Interviewer: Our subject is a surface of strands, loops and helices on a type II toxin-antitoxin system RelE/ParE family toxin from Algoriphagus, and the 87-residue minibinder that covers it.

The target sequence is: MASEYDVTWTDFAEKQLDMIFDYYLLEAGHGIARKIVLNLIRKVEILKSFPETGQIEHLLPDEFRYLVEGNYKILYFIDSKSVVVIDVFDTRRNHTGIKRALE

The starting binder is: MLSEEDKKIVTKALKLKLRMNAKNSKEARKELKELIKKAKNPKIKEALEKIKNSGKLGEFKTIIELLKKVATGDISPEDVIEFIKKQ

Backbone model:
């Protein structure tokens, strides 16, 4: 049987997820905020079995990839049997994180 | 200019630096020390030491900027060292 990959979130990626939750908590209430964040987490869970599902991020080395969920990109890299999620950001509103660094 | 081998080495060091800001940072630091020990080019060793020891390079966006330069730019080991110094 093929082994599953471990998925790890950096402190920065977790902070980005917290900020997304807080934004929707204020805008739409707890239920919607929870649903949006759970959808992002569920999308990332796919990487346990299919780590190469994301598209290659061409501005970074080839092991860096991203997933799309709604208006969000989830940036990660593959390292042996691990996937490391490093950013989650709104592609239309990015005042922090990867979009600013790549510009 | 970085050879293809040296680009992979610097990229690995930067990935380990990102992991140092996640769970099991002790293991990432250990792997980085081993990478420095194995590096043969003295300028690469110096660049990796700077990556390991720089508190300023602990910021996510700074690491990503350097990764982009390594991936897309024509960069030397000296350029890596200078980038870290300017932070």
């Amino acid at each position: 049987m093929a082994s599953e990959y471990d998925v790890t979130w950096t402190d920065f990626a977790e902070k980005q997820l917290d900020m997304i939750f807080d934004y929707y908590l204020l805008e739409a209430g707890h239920g919607i905020a929870r649903k949006i964040v759970l959808n992002l987490i569920r999308k990332v869970e796919i990487l346990k079995s299919f780590p190469e599902t994301g598209q290659i991020e061409h501005l970074l080395p080839d092991e860096f990839r991203y997933l799309v969920e709604g208006n969000y990109k989830i940036l990660y890299f593959i390292d042996s049997k691990s996937v490391v999620v490093i950013d989650v950001f709104d592609t239309r509103r990015n005042h922090t994180g990867i979009k600013r660094a790549l510009e | 200019m970085l050879s293809e081998e040296d680009k992979k080495i610097v990229t690995k060091a930067l990935k380990l630096k990102l992991r140092m800001n996640a769970k099991n940072s002790k293991e990432a630091r250990k792997e980085l020390k081993e990478l420095i020990k194995k590096a043969k080019n003295p300028k690469i060793k110096e660049a990796l030491e700077k990556i390991k020891n720089s508190g300023k390079l602990g910021e996510f966006k700074t690491i990503i900027e350097l990764l982009k330069k390594v991936a897309t730019g024509d960069i030397s080991p000296e350029d890596v060292i200078e980038f870290i110094k300017k932070q």

What does that surface offer?

Designer: A hydrophobic patch, including target L60, P61, F64, F77 and I86, bordered by the acidic D11, E63 and D79. The binder covers it with helices 1 and 4 and the loop after helix 1. All structures here are computed, so every effect on binding is a prediction rather than a measurement.

Interviewer: What happens with the binder swap K68Y?

Designer: K68, in helix 4, rests against target L59 and L102 and hydrogen-bonds to the L102 backbone. The candidate is predicted to bind more weakly than the start. Tyrosine only grazes target L59 and L60, and binder I64 and A71 lose contacts too. The ring probably cannot replace lysine's flexible reach to the backbone.

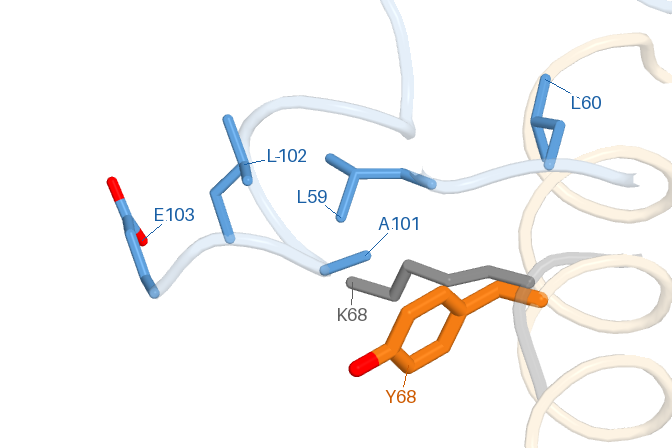
K68Y near target L59, L60 and L102, with the old side chain gray, the new one orange and target residues blue. Each close-up shows one of several predicted models, with close polar atoms joined by dashes; only those that persist from model to model count as bonds in the text.

Interviewer: And I64P, in the same helix?

Designer: I64 lies against target L102. Predicted binding is weaker. Proline meets target I98 instead, and although contacts appear elsewhere, binder K68 and A71 lose target L59 and L60, respectively. Proline lacks a backbone amide hydrogen and may distort the helix.

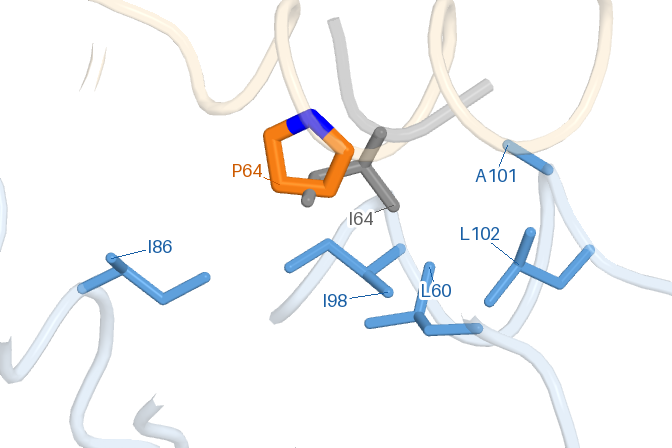
I64P near target L60, I98 and L102.

Interviewer: What about K15E, in helix 1?

Designer: Binder K15 forms a salt bridge with target E63 and lies across F64 and F77. This candidate is predicted to bind far more weakly, with no reliable placement on the target. A negative charge is probably repelled by target E63 and D79.

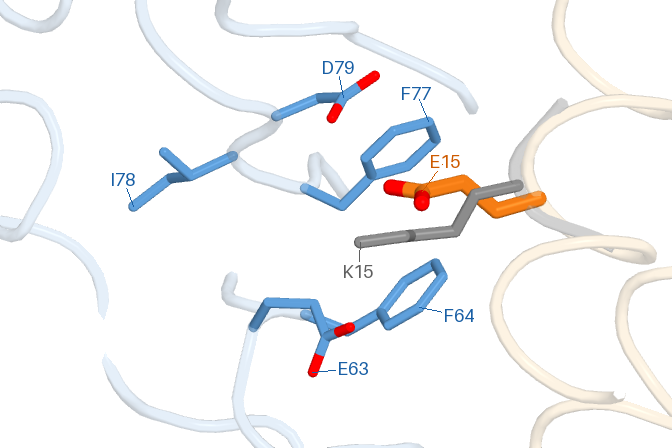
K15E laid onto the earlier design's pose, beside target E63, F64, F77 and D79.

Interviewer: And K15D?

Designer: It replaces the same salt-bridging lysine, and modelled binding is again much weaker. No dependable pose emerges. Aspartate presumably meets the same repulsion, with even less hydrocarbon to offer the target's aromatic rings.

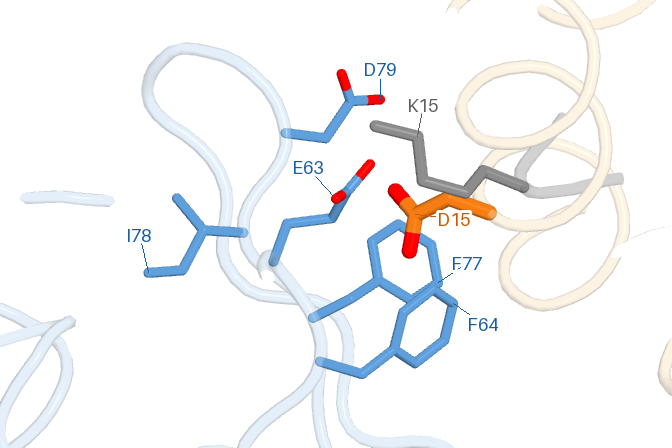
K15D laid onto the earlier design's pose, near target E63, F64 and F77.

Interviewer: How does V80A fare?

Designer: V80, in helix 5, has no consistent contact with the target. The candidate is predicted to bind far more weakly, and its placement is uncertain. Interface contacts don't explain this; valine may support the binder's own fold.

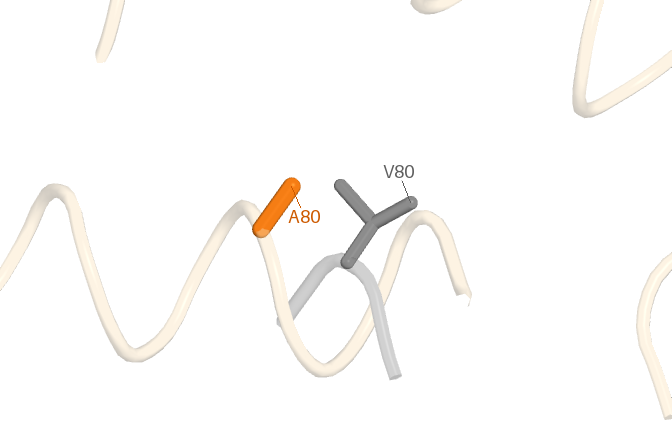
V80A, with no target residue close enough to draw.

Interviewer: What does N21G do?

Designer: N21, in the loop after helix 1, hydrogen-bonds through its backbone to the backbone of target D11. The candidate is predicted to bind more tightly and becomes the running best. Glycine keeps that bond, perhaps letting the loop make it with less strain. Elsewhere, binder E31 approaches the like-charged target D79 and binder K68 leaves target L59, neither an obvious benefit.

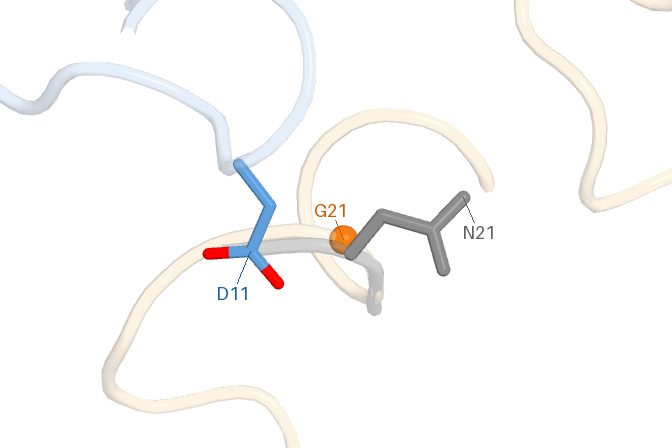
N21G beside target D11.

Interviewer: With G21 in place, what about K15M?

Designer: This removes the lysine that pairs with target E63 and covers F64 and F77. Tighter binding is predicted, so the swap is carried forward. Methionine nestles against target E63, F64, F77 and D79. The salt bridge seems dispensable when a long, uncharged side chain can cover the rings without repelling the acids.

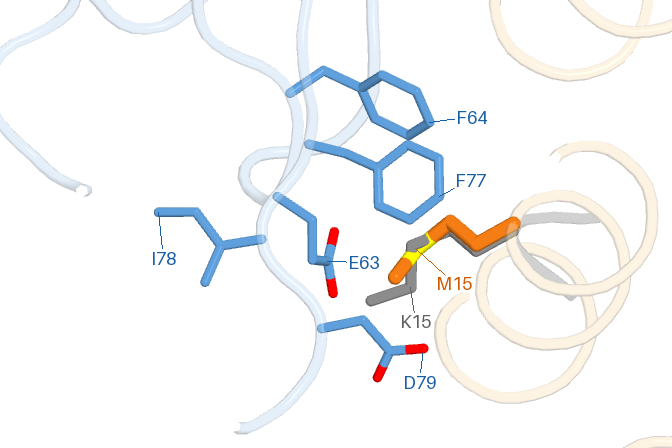
K15M among target E63, F64, F77 and D79.

Interviewer: And R19F, a turn along helix 1?

Designer: R19 leans on target F77 and V84 and forms a salt bridge with D79. The candidate is predicted to bind much more weakly than the running best. Phenylalanine touches target T8, S82 and V84, and contacts form elsewhere, but these apparently cannot make up for losing target F77 and the charge pair.

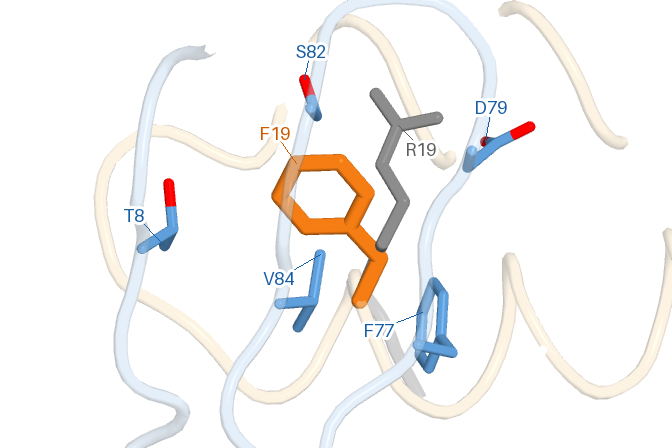
R19F near target T8, F77, D79, S82 and V84.

Interviewer: What if A22S, N24T and I64M come together?

Designer: In the loop, A22 touches target T10 and N24 has no regular partner, while I64 now sits against target L60. The combination is predicted to bind more tightly, and all three swaps join the running best. S22 keeps target T10, T24 brushes target T8, and M64 spans target L60, I86 and I98. Methionine's wider hydrophobic reach is a plausible contributor, but no swap can be credited alone.

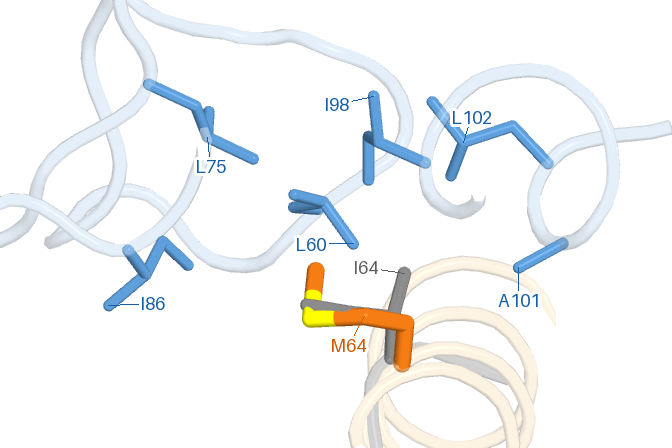
I64M among target L60, I86 and I98.

Interviewer: What comes of S22L?

Designer: S22 sits against target T10, and replacing it makes predicted binding far weaker. Leucine still touches that threonine, but the backbone bond between binder G21 and target D11 disappears. Alanine and serine both allow that bond, suggesting that bulk displaces the loop.

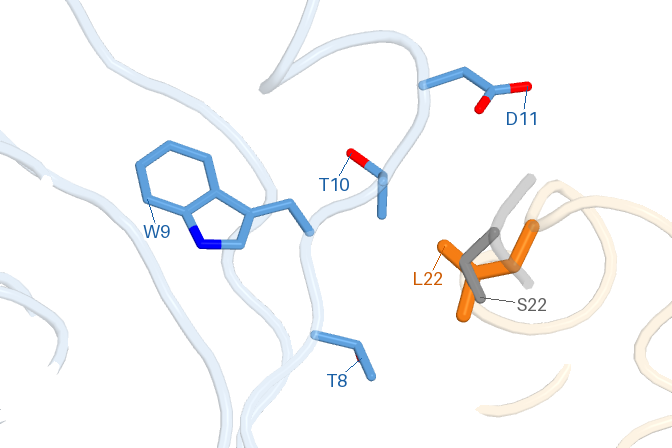
S22L beside target T10 and D11.

Interviewer: And K61A, in helix 4?

Designer: K61 only skims target A101. The candidate is predicted to bind about as tightly, and the running best stays. Alanine makes no lasting target contact, so the lysine probably adds little.

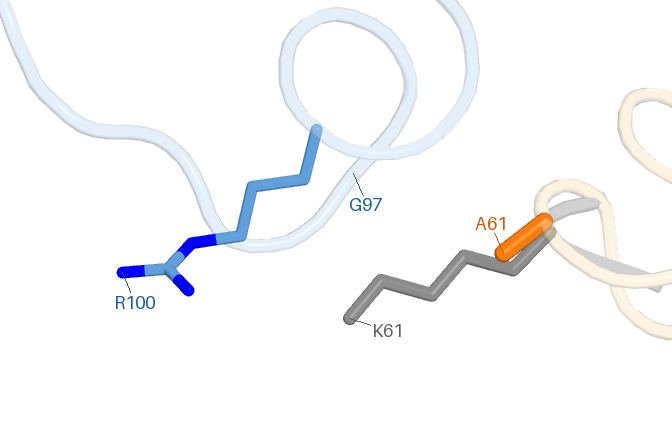
K61A near target G97 and R100.

Interviewer: How about F60Y, M64P and E65Q together?

Designer: All are in helix 4. F60 contacts target F12, I86 and D87; M64 contacts target L60, I86 and I98; E65 grazes target A101. Much weaker binding is predicted. Y60 now meets target F12 and I98, P64 meets target I98 and L102, and Q65 hydrogen-bonds to the backbone of target A101. Proline disturbing the helix would fit the I64P result, though this candidate doesn't isolate it.

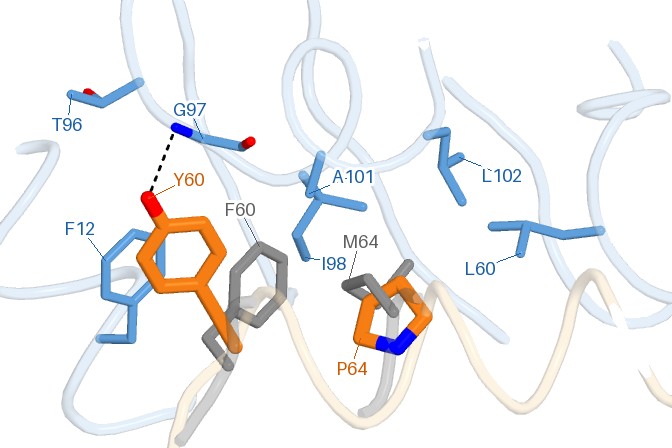
F60Y and M64P near target F12, L60, I98 and L102.

Interviewer: What does T11W do in helix 1?

Designer: T11 rests on target P61. With tryptophan, the binder is predicted to bind far more weakly and has no trustworthy pose. The large ring may simply not fit there.

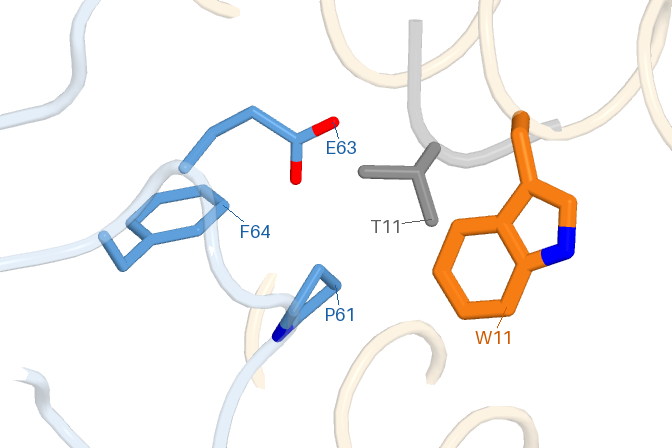
T11W near target P61, E63 and F64.

Interviewer: And L67K, in helix 4?

Designer: L67 covers target P61 and F64. Computed binding is far weaker, and the arrangement of the complex is unresolved. Burying a charge against those nonpolar rings is probably costly.

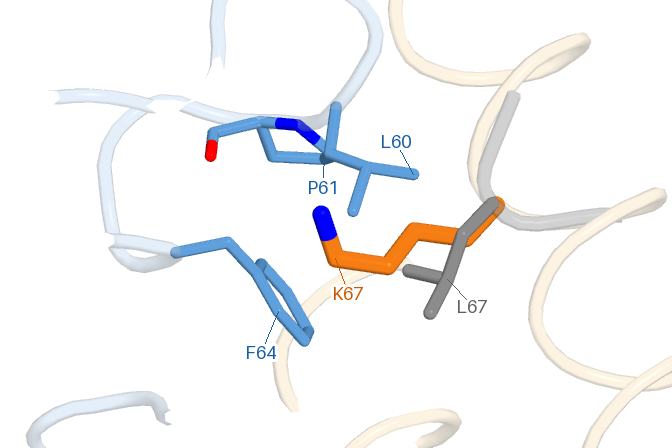
L67K laid onto the earlier design's pose, by target L60, P61 and F64.

Interviewer: What about K12L with M15A and E31A?

Designer: In the running best, K12 in helix 1 forms a salt bridge with target D79, and E31 in helix 2 lies near that same acid. M15 covers target E63, F64, F77 and D79. The candidate is predicted to bind much more weakly. The pose shifts, L12 and A31 have no stable partners, and A15 scarcely reaches target F64. Binder R19 and S22 also lose contacts. Lost packing and charge pairing probably outweigh any relief from repulsion, though the effects can't be separated.

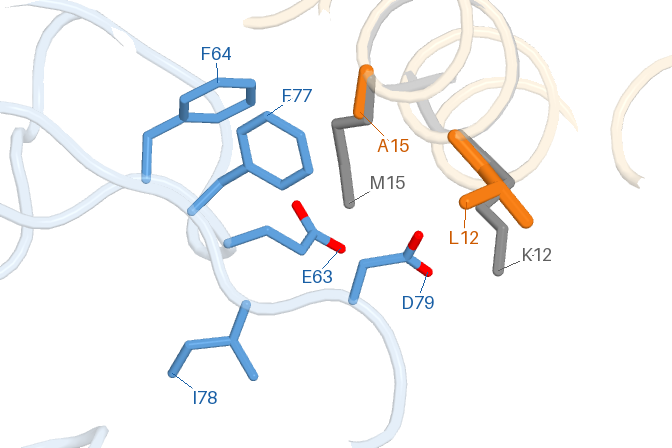
M15A and K12L near target E63, F64, F77 and D79.

Interviewer: And F60Y by itself?

Designer: F60 lies against target F12, I86 and D87. Predicted binding is essentially unchanged, so phenylalanine stays. Tyrosine keeps those contacts and adds a hydrogen bond to target D87, which may only repay the cost of taking its hydroxyl out of water. This points toward M64P, E65Q or the combination as the trouble in the earlier candidate with Y60.

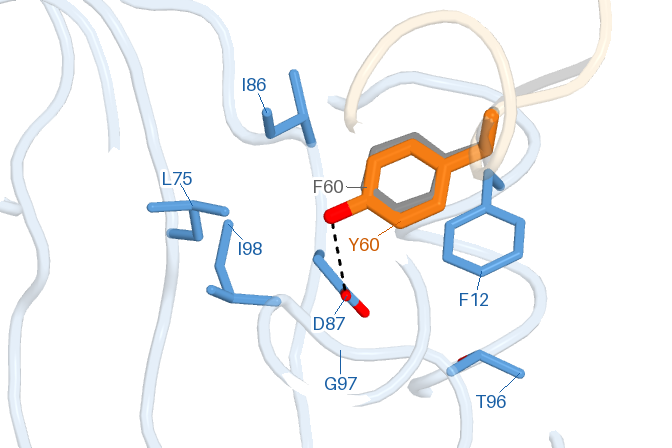
F60Y among target F12, I86 and D87.

Interviewer: How do K12D, K23W and L67I fare together?

Designer: K12 pairs with target D79, the loop's K23 touches target T8, and L67 covers target P61 and F64. This candidate is predicted to bind far more weakly, in a different pose. D12 lands against target F12 and the like-charged D11, W23 brushes target R93 and H95, and I67 has no persistent contact. Reversing the charge facing target D79 could disfavor the original pose, but the other swaps may contribute.

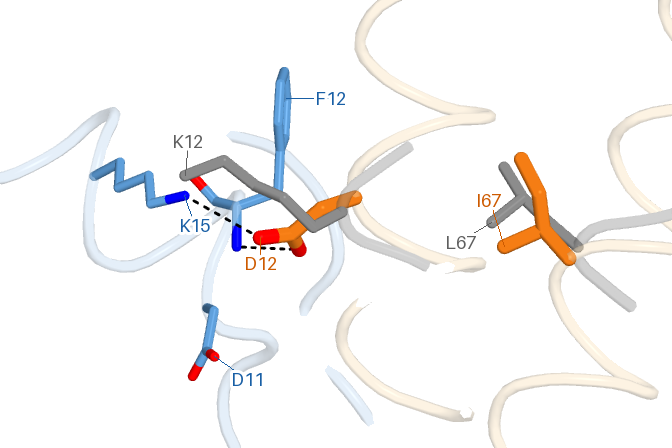
K12D and L67I, with the old binder laid onto the new pose, near target D11, F12 and K15.

Interviewer: What about L16Y, in helix 1?

Designer: L16 makes only glancing contact with target D79. The prediction is much weaker binding. Tyrosine's contact is just as faint. Binder V70 gains target P61, while binder K12 and S22 lose their packing against target D79 and T10. The ring may nudge the binder's seating, but its own contacts don't explain so large a drop.

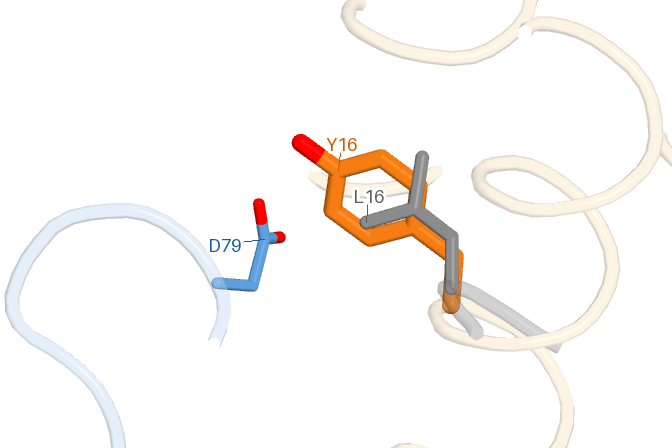
L16Y beside target D79.

Interviewer: Which design comes out best overall?

Designer: The one carrying K15M, N21G, A22S, N24T and I64M. It is predicted to bind far more tightly than the start, with a confidently modelled interface.

Its sequence is: MLSEEDKKIVTKALMLKLRMGSKTSKEARKELKELIKKAKNPKIKEALEKIKNSGKLGEFKTIMELLKKVATGDISPEDVIEFIKKQ

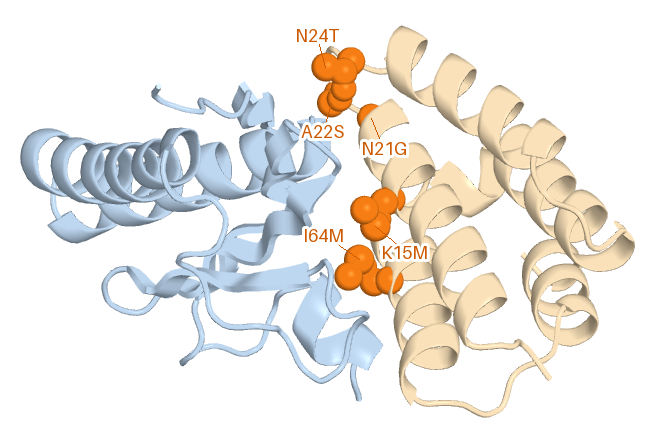
The whole final complex, with the target pale blue, the binder pale orange and side chains that differ from the start as orange spheres.

Interviewer: So what does this target want from a binder?

Designer: The predictions favor nonpolar cover for its hydrophobic patch: binder M15 and L18 over target F64 and F77, M64 across target L60, I86 and I98, and L67 and A71 around target P61. Binder position 60 accepts phenylalanine or tyrosine. At the rim, they favor positive K12 and R19 facing target D79, and K68 reaching the backbone of target L102 and E103. In the binder's loop, they favor glycine at 21 and a small residue at 22, preserving the backbone bond to target D11.

They disfavor acids at binder position 15, lysine at 67, proline at 64, leucine at 22, and the aromatic replacements at 11, 16, 19 and 68. They also favor keeping binder V80, even though it lies outside the interface.